# Design review: a nanobody against a DUF2283 domain-containing protein

The target is a DUF2283 domain-containing protein from Alphaproteobacteria.

Target sequence: MAIYRVREVKFIETEGGHVKLKPLREYERESSDAASVIAEVSRFFEMELSSPKALDVVDFDEVIVLDEKGDVIARFGVADFWEKEWNAVAAKGDVAHPLARSA

Starting nanobody, numbered sequentially rather than by an antibody scheme: EVQLVESGGGLVQPGGSLTLSCAASGFTFSKSAMAWYRQAPGKKRELVAGIGSNDSPAYMDSVKGRFTISRDNAKNSVYLQMNSLRAEDTAVYYCATIYHFYPLAKMVWGQGTLVTVSS

This is the structural model for those sequences.
């Protein structure tokens, strides 16, 4: 059994174009393998963003999963979630142009 | 500061039309994709239409043929023309974009504008 950390972070853009990650909340998850933690976090992340209350509850930009060494083993981006939905809608339209991330 | 401000919502009869507008500031609008979402009471926010920086539009099946998304890069604005409105189109409509600051991105929402379709 290992202890994994699940961290909700907000992205803060600083002057000069640098980005600071502000931790908002952190939870511990005890598990025998990393894959089961990642899958559980993925399911809760998608449920939360799909909820009617998402606008009231989701104040973070990303959820990250860390192992006991502090290494990031998974990331779940709020913008990536919505962009995936945009691409799915675009794929179903008359013109199958995905909504592309702008540089 | 990135800002999106919606306008144009109101009360309209079934079968009627409305045009929503979204004024954008604080980012390079011409290089950004823009979208309209809506949220009815007790339901999740859902994508309605999107438009790429290349003016390529996409629509949910439920609004296709009735709604038209467009953009005006000179005015930093995106529009949603809503025709043949139905009661189920009643919702708060939100303008949205993905704001990029390499290598990260975040979702930016406007305050919303209410559309009510009722007899």
């Amino acid at each position: 059994m290992a202890i994994y950390r699940v961290r909700e972070v907000k992205f803060i853009e600083t002057e000069g174009g640098h980005v600071k990650l502000k931790p908002l909340r952190e939870y511990e998850r005890e598990s025998s393998d990393a894959a089961s933690v990642i899958a559980e976090v993925s399911r809760f992340f998608e449920m939360e963003l799909s909820s009617p209350k998402a606008l009231d509850v989701v104040d973070f930009d990303e959820v990250i999963v860390l192992d006991e060494k502090g290494d990031v083993i998974a990331r779940f981006g709020v913008a990536d979630f919505w962009e995936k939905e945009w691409n799915a809608v675009a794929a179903k339209g008359d013109v199958a142009h995905p909504l592309a991330r702008s540089a | 500061e990135v800002q999106l401000v919606e306008s144009g919502g109101g009360l309209v009869q079934p079968g009627g039309s409305l045009t929503l507008s979204c004024a954008a500031s604080g980012f390079t609008f011409s290089k950004s994709a823009m979208a309209w979402y809506r949220q009815a009471p007790g339901k999740k926010r859902e994508l309605v239409a999107g438009i790429g920086s290349n003016d390529s539009p996409a629509y949910m099946d439920s609004v296709k043929g009735r709604f038209t998304i467009s953009r005006d890069n000179a005015k930093n604005s995106v529009y949603l023309q809503m025709n043949s409105l139905r009661a189920e189109d009643t919702a708060v409509y939100y303008c949205a974009t993905i704001y990029h600051f390499y290598p990260l991105a975040k979702m930016v929402w406007g305050q919303g504008t209410l559309v009510t379709v009722s007899s």

All structures and outcomes here come from computation, and none has been measured in an experiment.

## The CDR loops and the target's strands and helices

The first design combines S32K in the binder's CDR1 with I98L and Y99M in CDR3, and it comes out far behind the starting nanobody in the prediction. Originally, binder I98 rests against target E83, binder Y99 packs and hydrogen-bonds with target E13, and S32 has no stable partner. Methionine lacks tyrosine's hydroxyl, which may matter, but the altered complex cannot be modelled reliably and no single substitution can be blamed. The starting nanobody remains the working design.

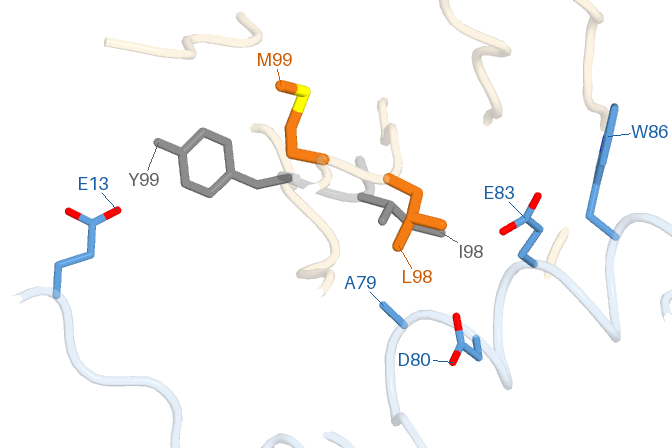
I98L and Y99M are shown near target E13 and E83, with old side chains in gray, new ones in orange and target residues in blue. The close-ups each come from a single predicted structure, whose polar contacts are dashed; some don't hold up in repeat predictions, and the text doesn't count them.

A58I, F101I and L104R together give a design that is far superior by the score. In CDR2, A58 has no lasting contact, whereas isoleucine reaches a nonpolar helical patch formed by target W86, V89 and A90. In CDR3, F101 lies on target strand residues F11 and V19, while I101 lies on E13, H18 and V19. R104 keeps leucine's contacts with target F11 and V19 and extends to E62 and R75, forming a salt bridge with the glutamate despite the nearby positive charge of R75.

Elsewhere, target W82 gains packing from binder A35 and I98 and a hydrogen bond from Y37, but loses binder W109; binder H100 leaves target S102. Both the added hydrophobic cover and the salt bridge plausibly help, though their shares cannot be separated. All three substitutions enter the working design.

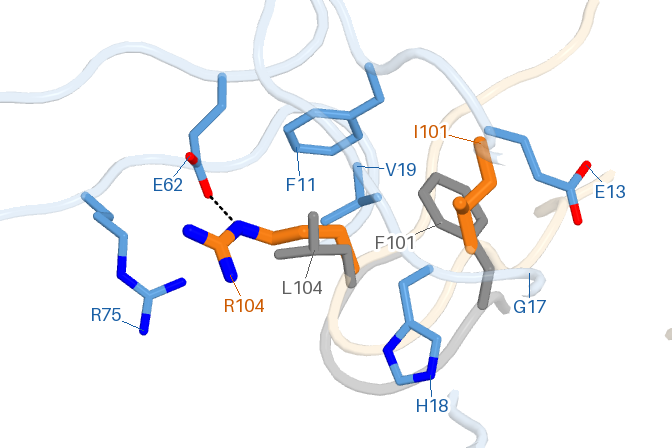
L104R and F101I are shown with target F11, E13, H18, V19, E62 and R75.

With M107A in CDR3, the design falls behind in the prediction. Methionine spans target V78, A79 and W82, while alanine keeps the latter two and cannot reach V78. Binder W109 returns to target W82, and binder K44 loses target S50. The likely cost is poorer filling of a hydrophobic helical surface, so M107 stays.

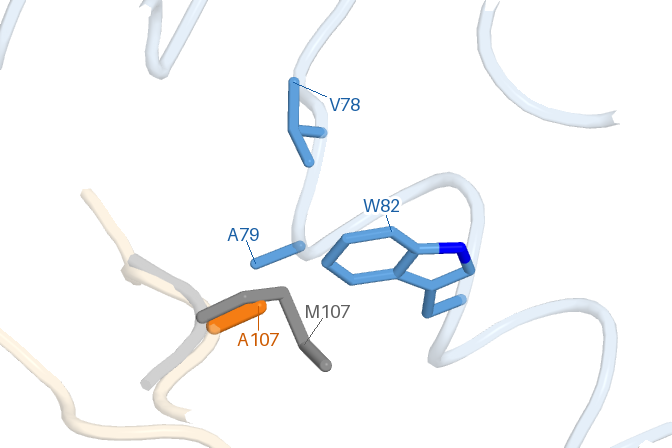
M107A is shown beside target V78, A79 and W82.

A design carrying Y102I, R104L and M107L is inferior to the working design by the score. Binder Y102 packs against target H18 and makes a backbone-to-backbone hydrogen bond with V19; isoleucine loses both and only grazes target R101. Leucine at 104 retains target F11 and V19 but gives up E62 and R75, and leucine at 107 loses target A79. New contacts elsewhere, including a hydrogen bond from binder K106 to the backbone of target F11, apparently do not compensate. Any of the losses could contribute, and the set is dropped.

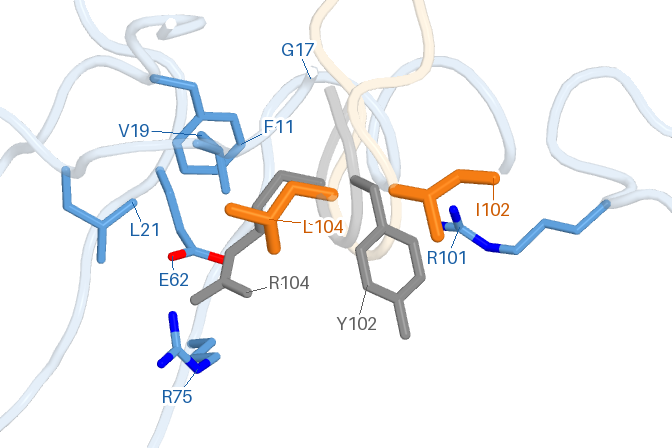
R104L and Y102I are shown with target F11, V19, E62, R75 and R101.

The CDR3 substitution I98V comes out ahead in the prediction. Valine is one carbon smaller, yet it holds the same contacts with target A79 and W82 and, in this model, adds target L99. That extra contact does not persist in later models, so an easier fit of the smaller branched side chain against the helix may be the better explanation. V98 is carried forward.

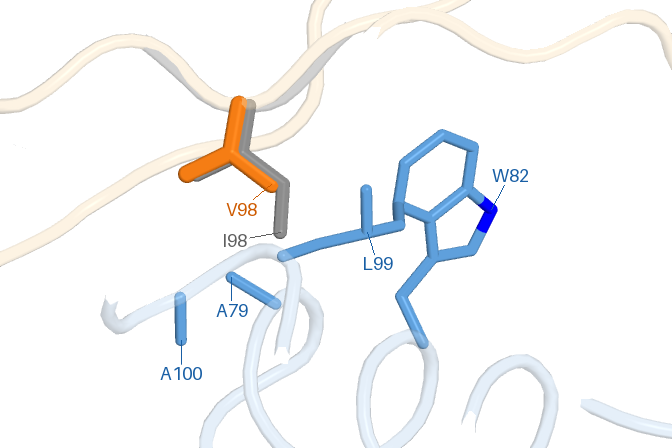
I98V is shown among target A79, W82, L99 and A100.

## CDR1 and CDR2 beside target W86

I51L, in CDR2, leaves the design about level with the working design. Isoleucine and leucine both have only glancing contact with target W86, so exchanging these isomers changes little at the interface. Binder V98 loses its contact with target A79 at no evident cost. I51 is retained.

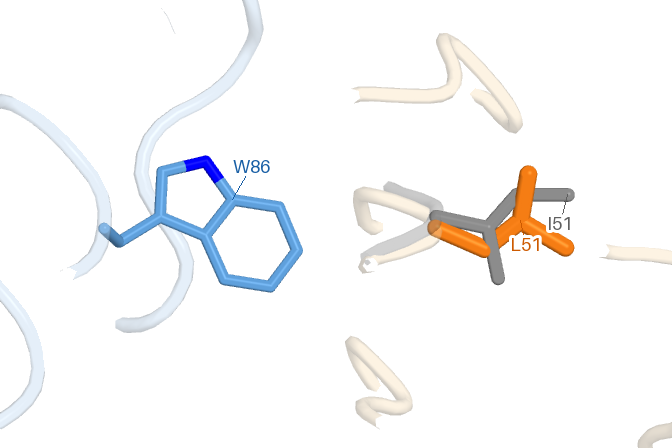
I51L is shown with target W86.

The design with A33K in CDR1 is superior by the score. Alanine already touches target W86; lysine preserves that contact and adds a salt bridge to target E83. Its chemistry suits this spot, since the hydrocarbon part of the chain can lie along the indole while the amino group reaches an acid one helical turn away. No other contact changes, which makes the salt bridge the probable source of the gain. K33 joins the working design.

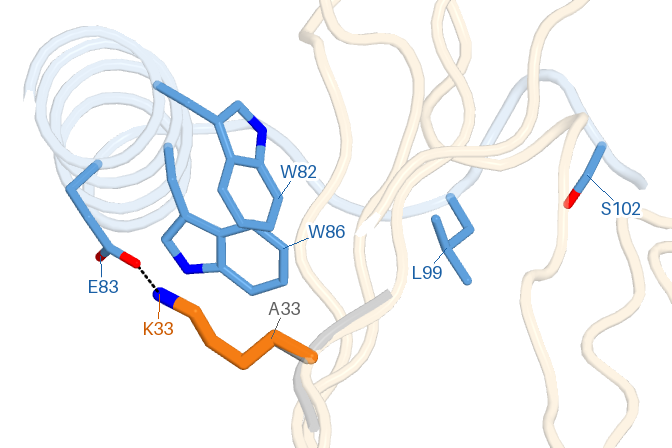
A33K is shown near target W82, E83 and W86.

## Helix and strand contacts across the CDRs

Combining I58Q, Y59L and R104K puts the design far behind in the prediction. Polar glutamine at 58 keeps only target A90, giving up W86 and V89, and binder L47 also leaves W86. Position 59 loses a marginal contact with target V89. Lysine at 104 still forms the salt bridge to target E62 and covers F11 and V19, but no longer packs against E62 or R75. Preserving the charge is therefore not enough to sustain this combination; thinner packing on the helix, the strands or both may be responsible. None of these substitutions is kept.

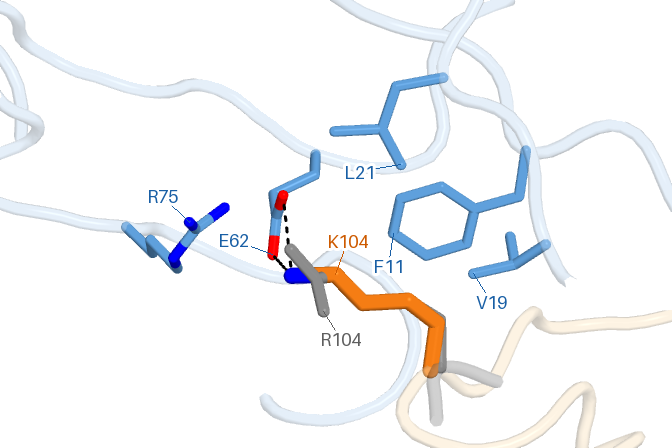
R104K is shown with target F11, V19, E62 and R75.

K33A, Y102G and M107R yield a design that is far inferior by the score. Alanine at 33 removes the salt bridge to target E83. Glycine at 102 loses target H18, and its backbone hydrogen bond goes to target G17 instead of V19. Arginine at 107 brings a charge against target A79 and W82 and misses V78. The binder also shifts on the target, with its A35 and Y37 separating from W82 as its W109 moves in. With so much disturbed, the cause cannot be isolated, and the working design stands.

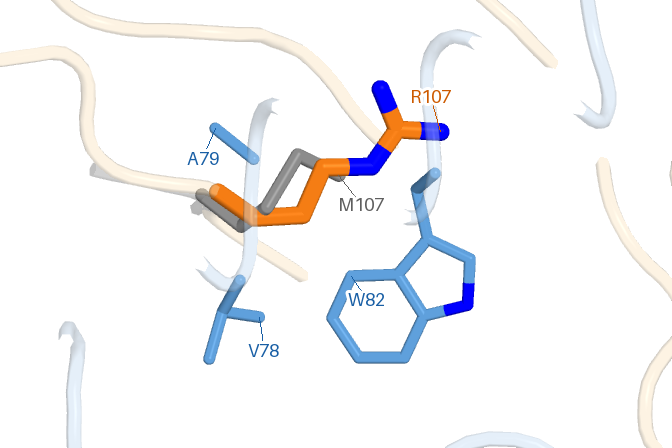
M107R is shown against target V78, A79 and W82.

## Around the target's W82 and W86

On its own, G50S in the binder's CDR2 comes out far behind in the prediction. Glycine lies at the edge of contact with target W86, and serine finds no consistent partner. The larger changes occur around it: binder A35 moves from target W82 to W86, Y37 loses its hydrogen bond to W82, and I58 loses W86. Binder V98 and W109 pick up tryptophan contacts, but the pattern suggests that even a small side chain here upsets the seating of the two rings. G50 stays.

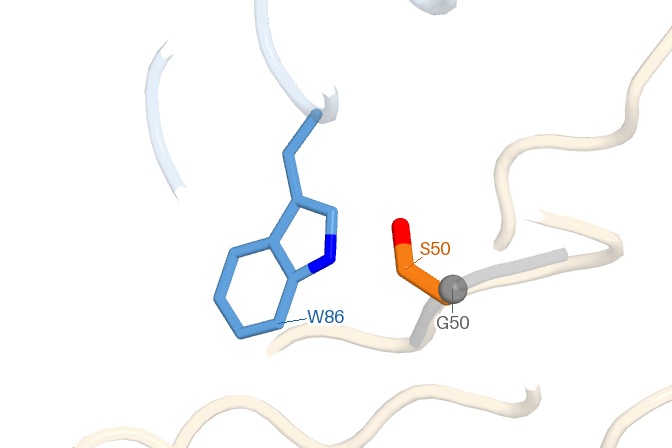
G50S is shown next to target W86.

M34Q, in CDR1, is inferior by the score and is not adopted. Both residues only brush target W86 and nothing else changes, so the contacts do not explain the result. This position usually points into a nanobody's core, where a polar amide might support the loop less well than methionine.

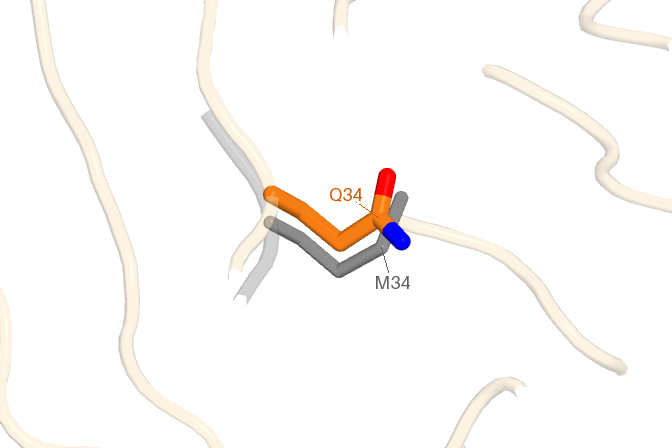
M34Q is shown with no target residue near enough to be drawn.

The CDR2 substitution G52V comes out neither ahead nor behind. Valine turns a faint contact with target W86 into direct packing, without altering other contacts. There seems to be room for a side chain here but little to gain from it, and the working design keeps glycine.

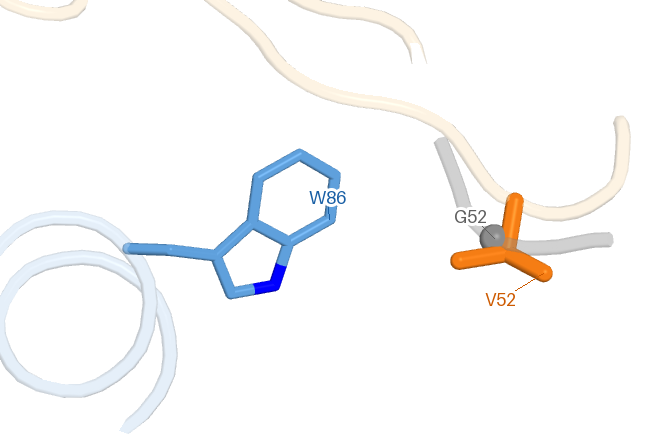
G52V is shown alongside target W86.

## CDR3 near target E13 and V19

A design with G52M, V98I and I101V comes out behind in the prediction. Methionine at 52 packs against target W86, and isoleucine at 98 adds target E83 to A79 and W82. On the strands, the shorter valine at 101 loses target H18, and binder R104 stops packing against E62. V98I reverses an earlier gain and may account for some of the decline, though the three effects are not separated here. The working design is unchanged.

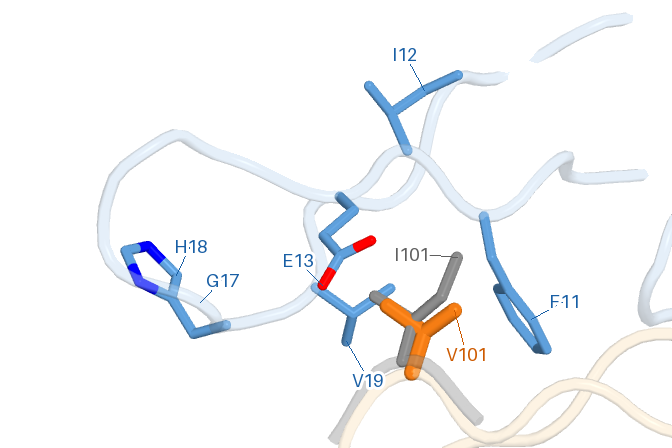
I101V is shown with target E13, H18 and V19.

By the score, the combination of Y99K, R104A and A105V is far inferior. Lysine at 99 replaces tyrosine's packing and hydrogen bond to target E13 with a salt bridge. Alanine at 104 still touches target F11 and V19 but cannot reach E62 or R75. Valine at 105 firms up a slight contact with target A79, while binder V98 loses that same residue. Removing the E62 salt bridge is a plausible cost, as is removing the tyrosine ring, and all three substitutions are set aside.

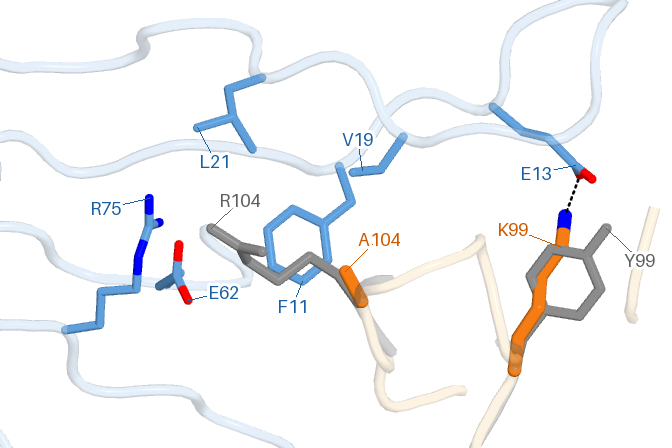
R104A and Y99K are shown with target F11, E13, V19, E62 and R75.

## CDR2 at the helix and CDR3 at the strands

G50T in the binder leaves the design far behind in the prediction. Unlike glycine, threonine packs directly against target W86, but binder A35 and the hydrogen bond from Y37 both switch from target W82 to W86, and binder K33 loses its salt bridge to E83. Serine and threonine thus disrupt the same W82 contacts, which supports the inference that this arrangement needs the space glycine leaves. G50 is kept.

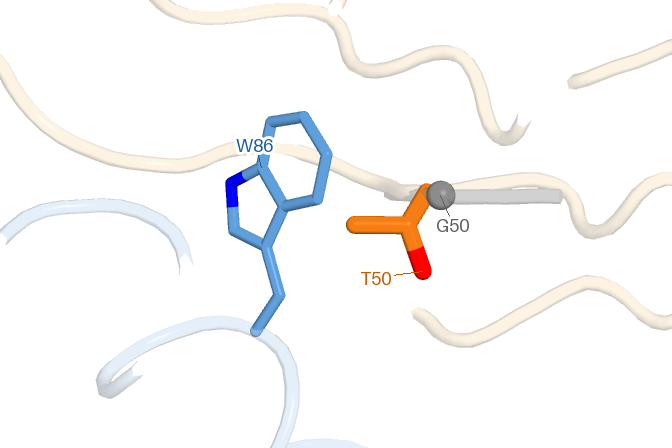
G50T is shown beside target W86.

The design with I101R is far inferior by the score. Arginine keeps target E13 and V19 and gains a salt bridge to E13, but loses H18. Binder R104 also loses its packing against target E62, and M107 loses A79. A long, charged side chain may unsettle a loop that already carries R104 and K106, at a cost greater than the new ion pair repays. Isoleucine remains.

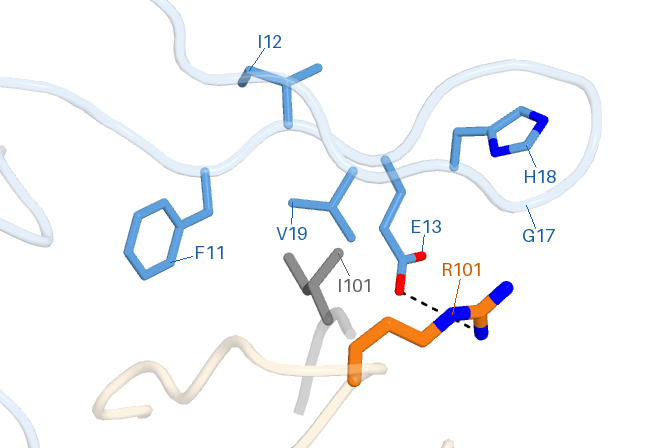
I101R is shown among target F11, E13, H18 and V19.

Y99R trails the working design in the prediction and is not carried forward. As with lysine at this position, a salt bridge to target E13 replaces tyrosine's hydrogen bond and packing, here with no other change. The ring and hydroxyl together appear to suit this glutamate better than a flexible positive side chain does.

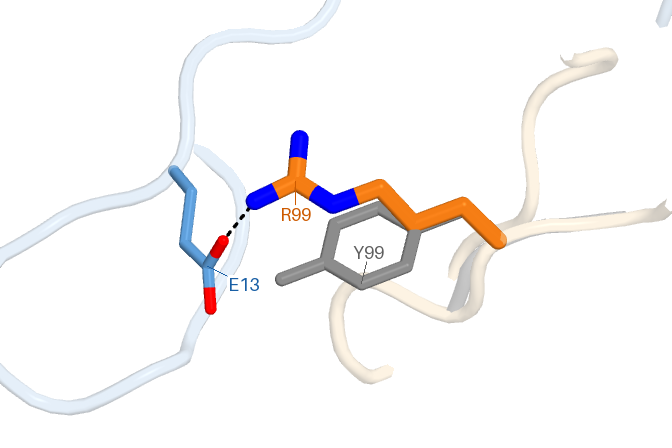
Y99R is shown with target E13.

With I51D in CDR2, the design is about even with the working design by the score. Aspartate, like isoleucine, scarcely meets target W86. Since neither leucine nor an acid makes a clear difference, this side chain seems to matter little to the modelled interface, although that says little about whether the nanobody's fold would tolerate a charge there. I51 stays.

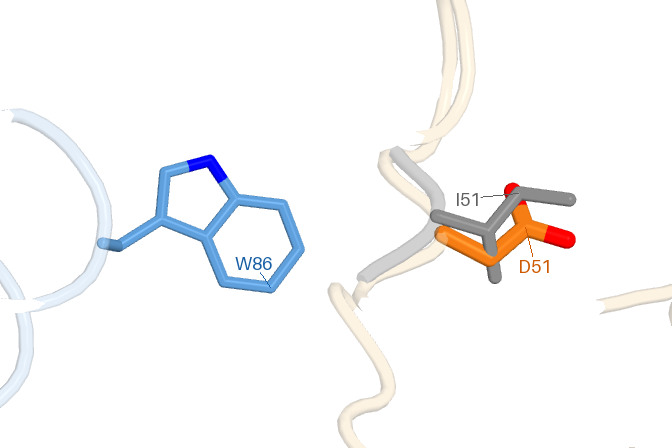
I51D is shown near target W86.

## The interface as a whole

The best design carries A33K, A58I, I98V, F101I and L104R. It comes out far ahead of the starting nanobody in the prediction, and its interface is modelled with confidence.

Final sequence: EVQLVESGGGLVQPGGSLTLSCAASGFTFSKSKMAWYRQAPGKKRELVAGIGSNDSPIYMDSVKGRFTISRDNAKNSVYLQMNSLRAEDTAVYYCATVYHIYPRAKMVWGQGTLVTVSS

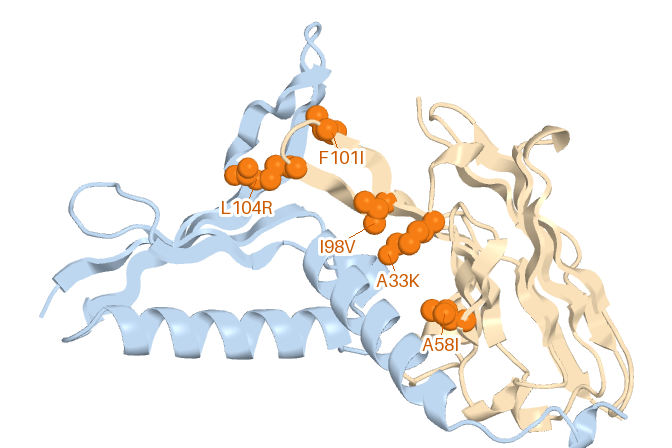
The final complex is shown with the target in pale blue, the binder in pale orange and side chains that differ from the start as orange spheres.

On the target's helical surface, the predictions favor closely fitted hydrophobic side chains: binder I58 over target W86, V89 and A90, the compact V98 against A79 and W82, and the longer M107 across V78, A79 and W82. Lysine at binder position 33 adds a salt bridge to target E83 while still touching W86. The contacts of binder A35 and Y37 with target W82 appear worth preserving, since the designs that lose them fall far behind. Binder framework residues Q39, K44, R45, Y94 and W109 meet the target between L49 and L55, and binder L47 covers W86 and V89, but none of these is tested by substitution.

On the target's strands, the predictions favor binder tyrosine 99 at E13, isoleucine 101 across E13, H18 and V19, and arginine 104 running over F11 and V19 to pair with E62. Binder Y102 adds packing against target H18 and a backbone hydrogen bond to V19. The support for binder positions 58, 102 and 104 comes only from combined substitutions and is less certain.

The predictions disfavor adding a side chain at binder G50, shortening M107 to alanine, putting glutamine at 34, and trading packing at 99 or 101 for a salt bridge to target E13. Binder positions 51 and 52 accept the single substitutions tried without benefit. A new contact is most likely to improve predicted binding when it leaves the existing packing around the target's two tryptophans and along its strands intact.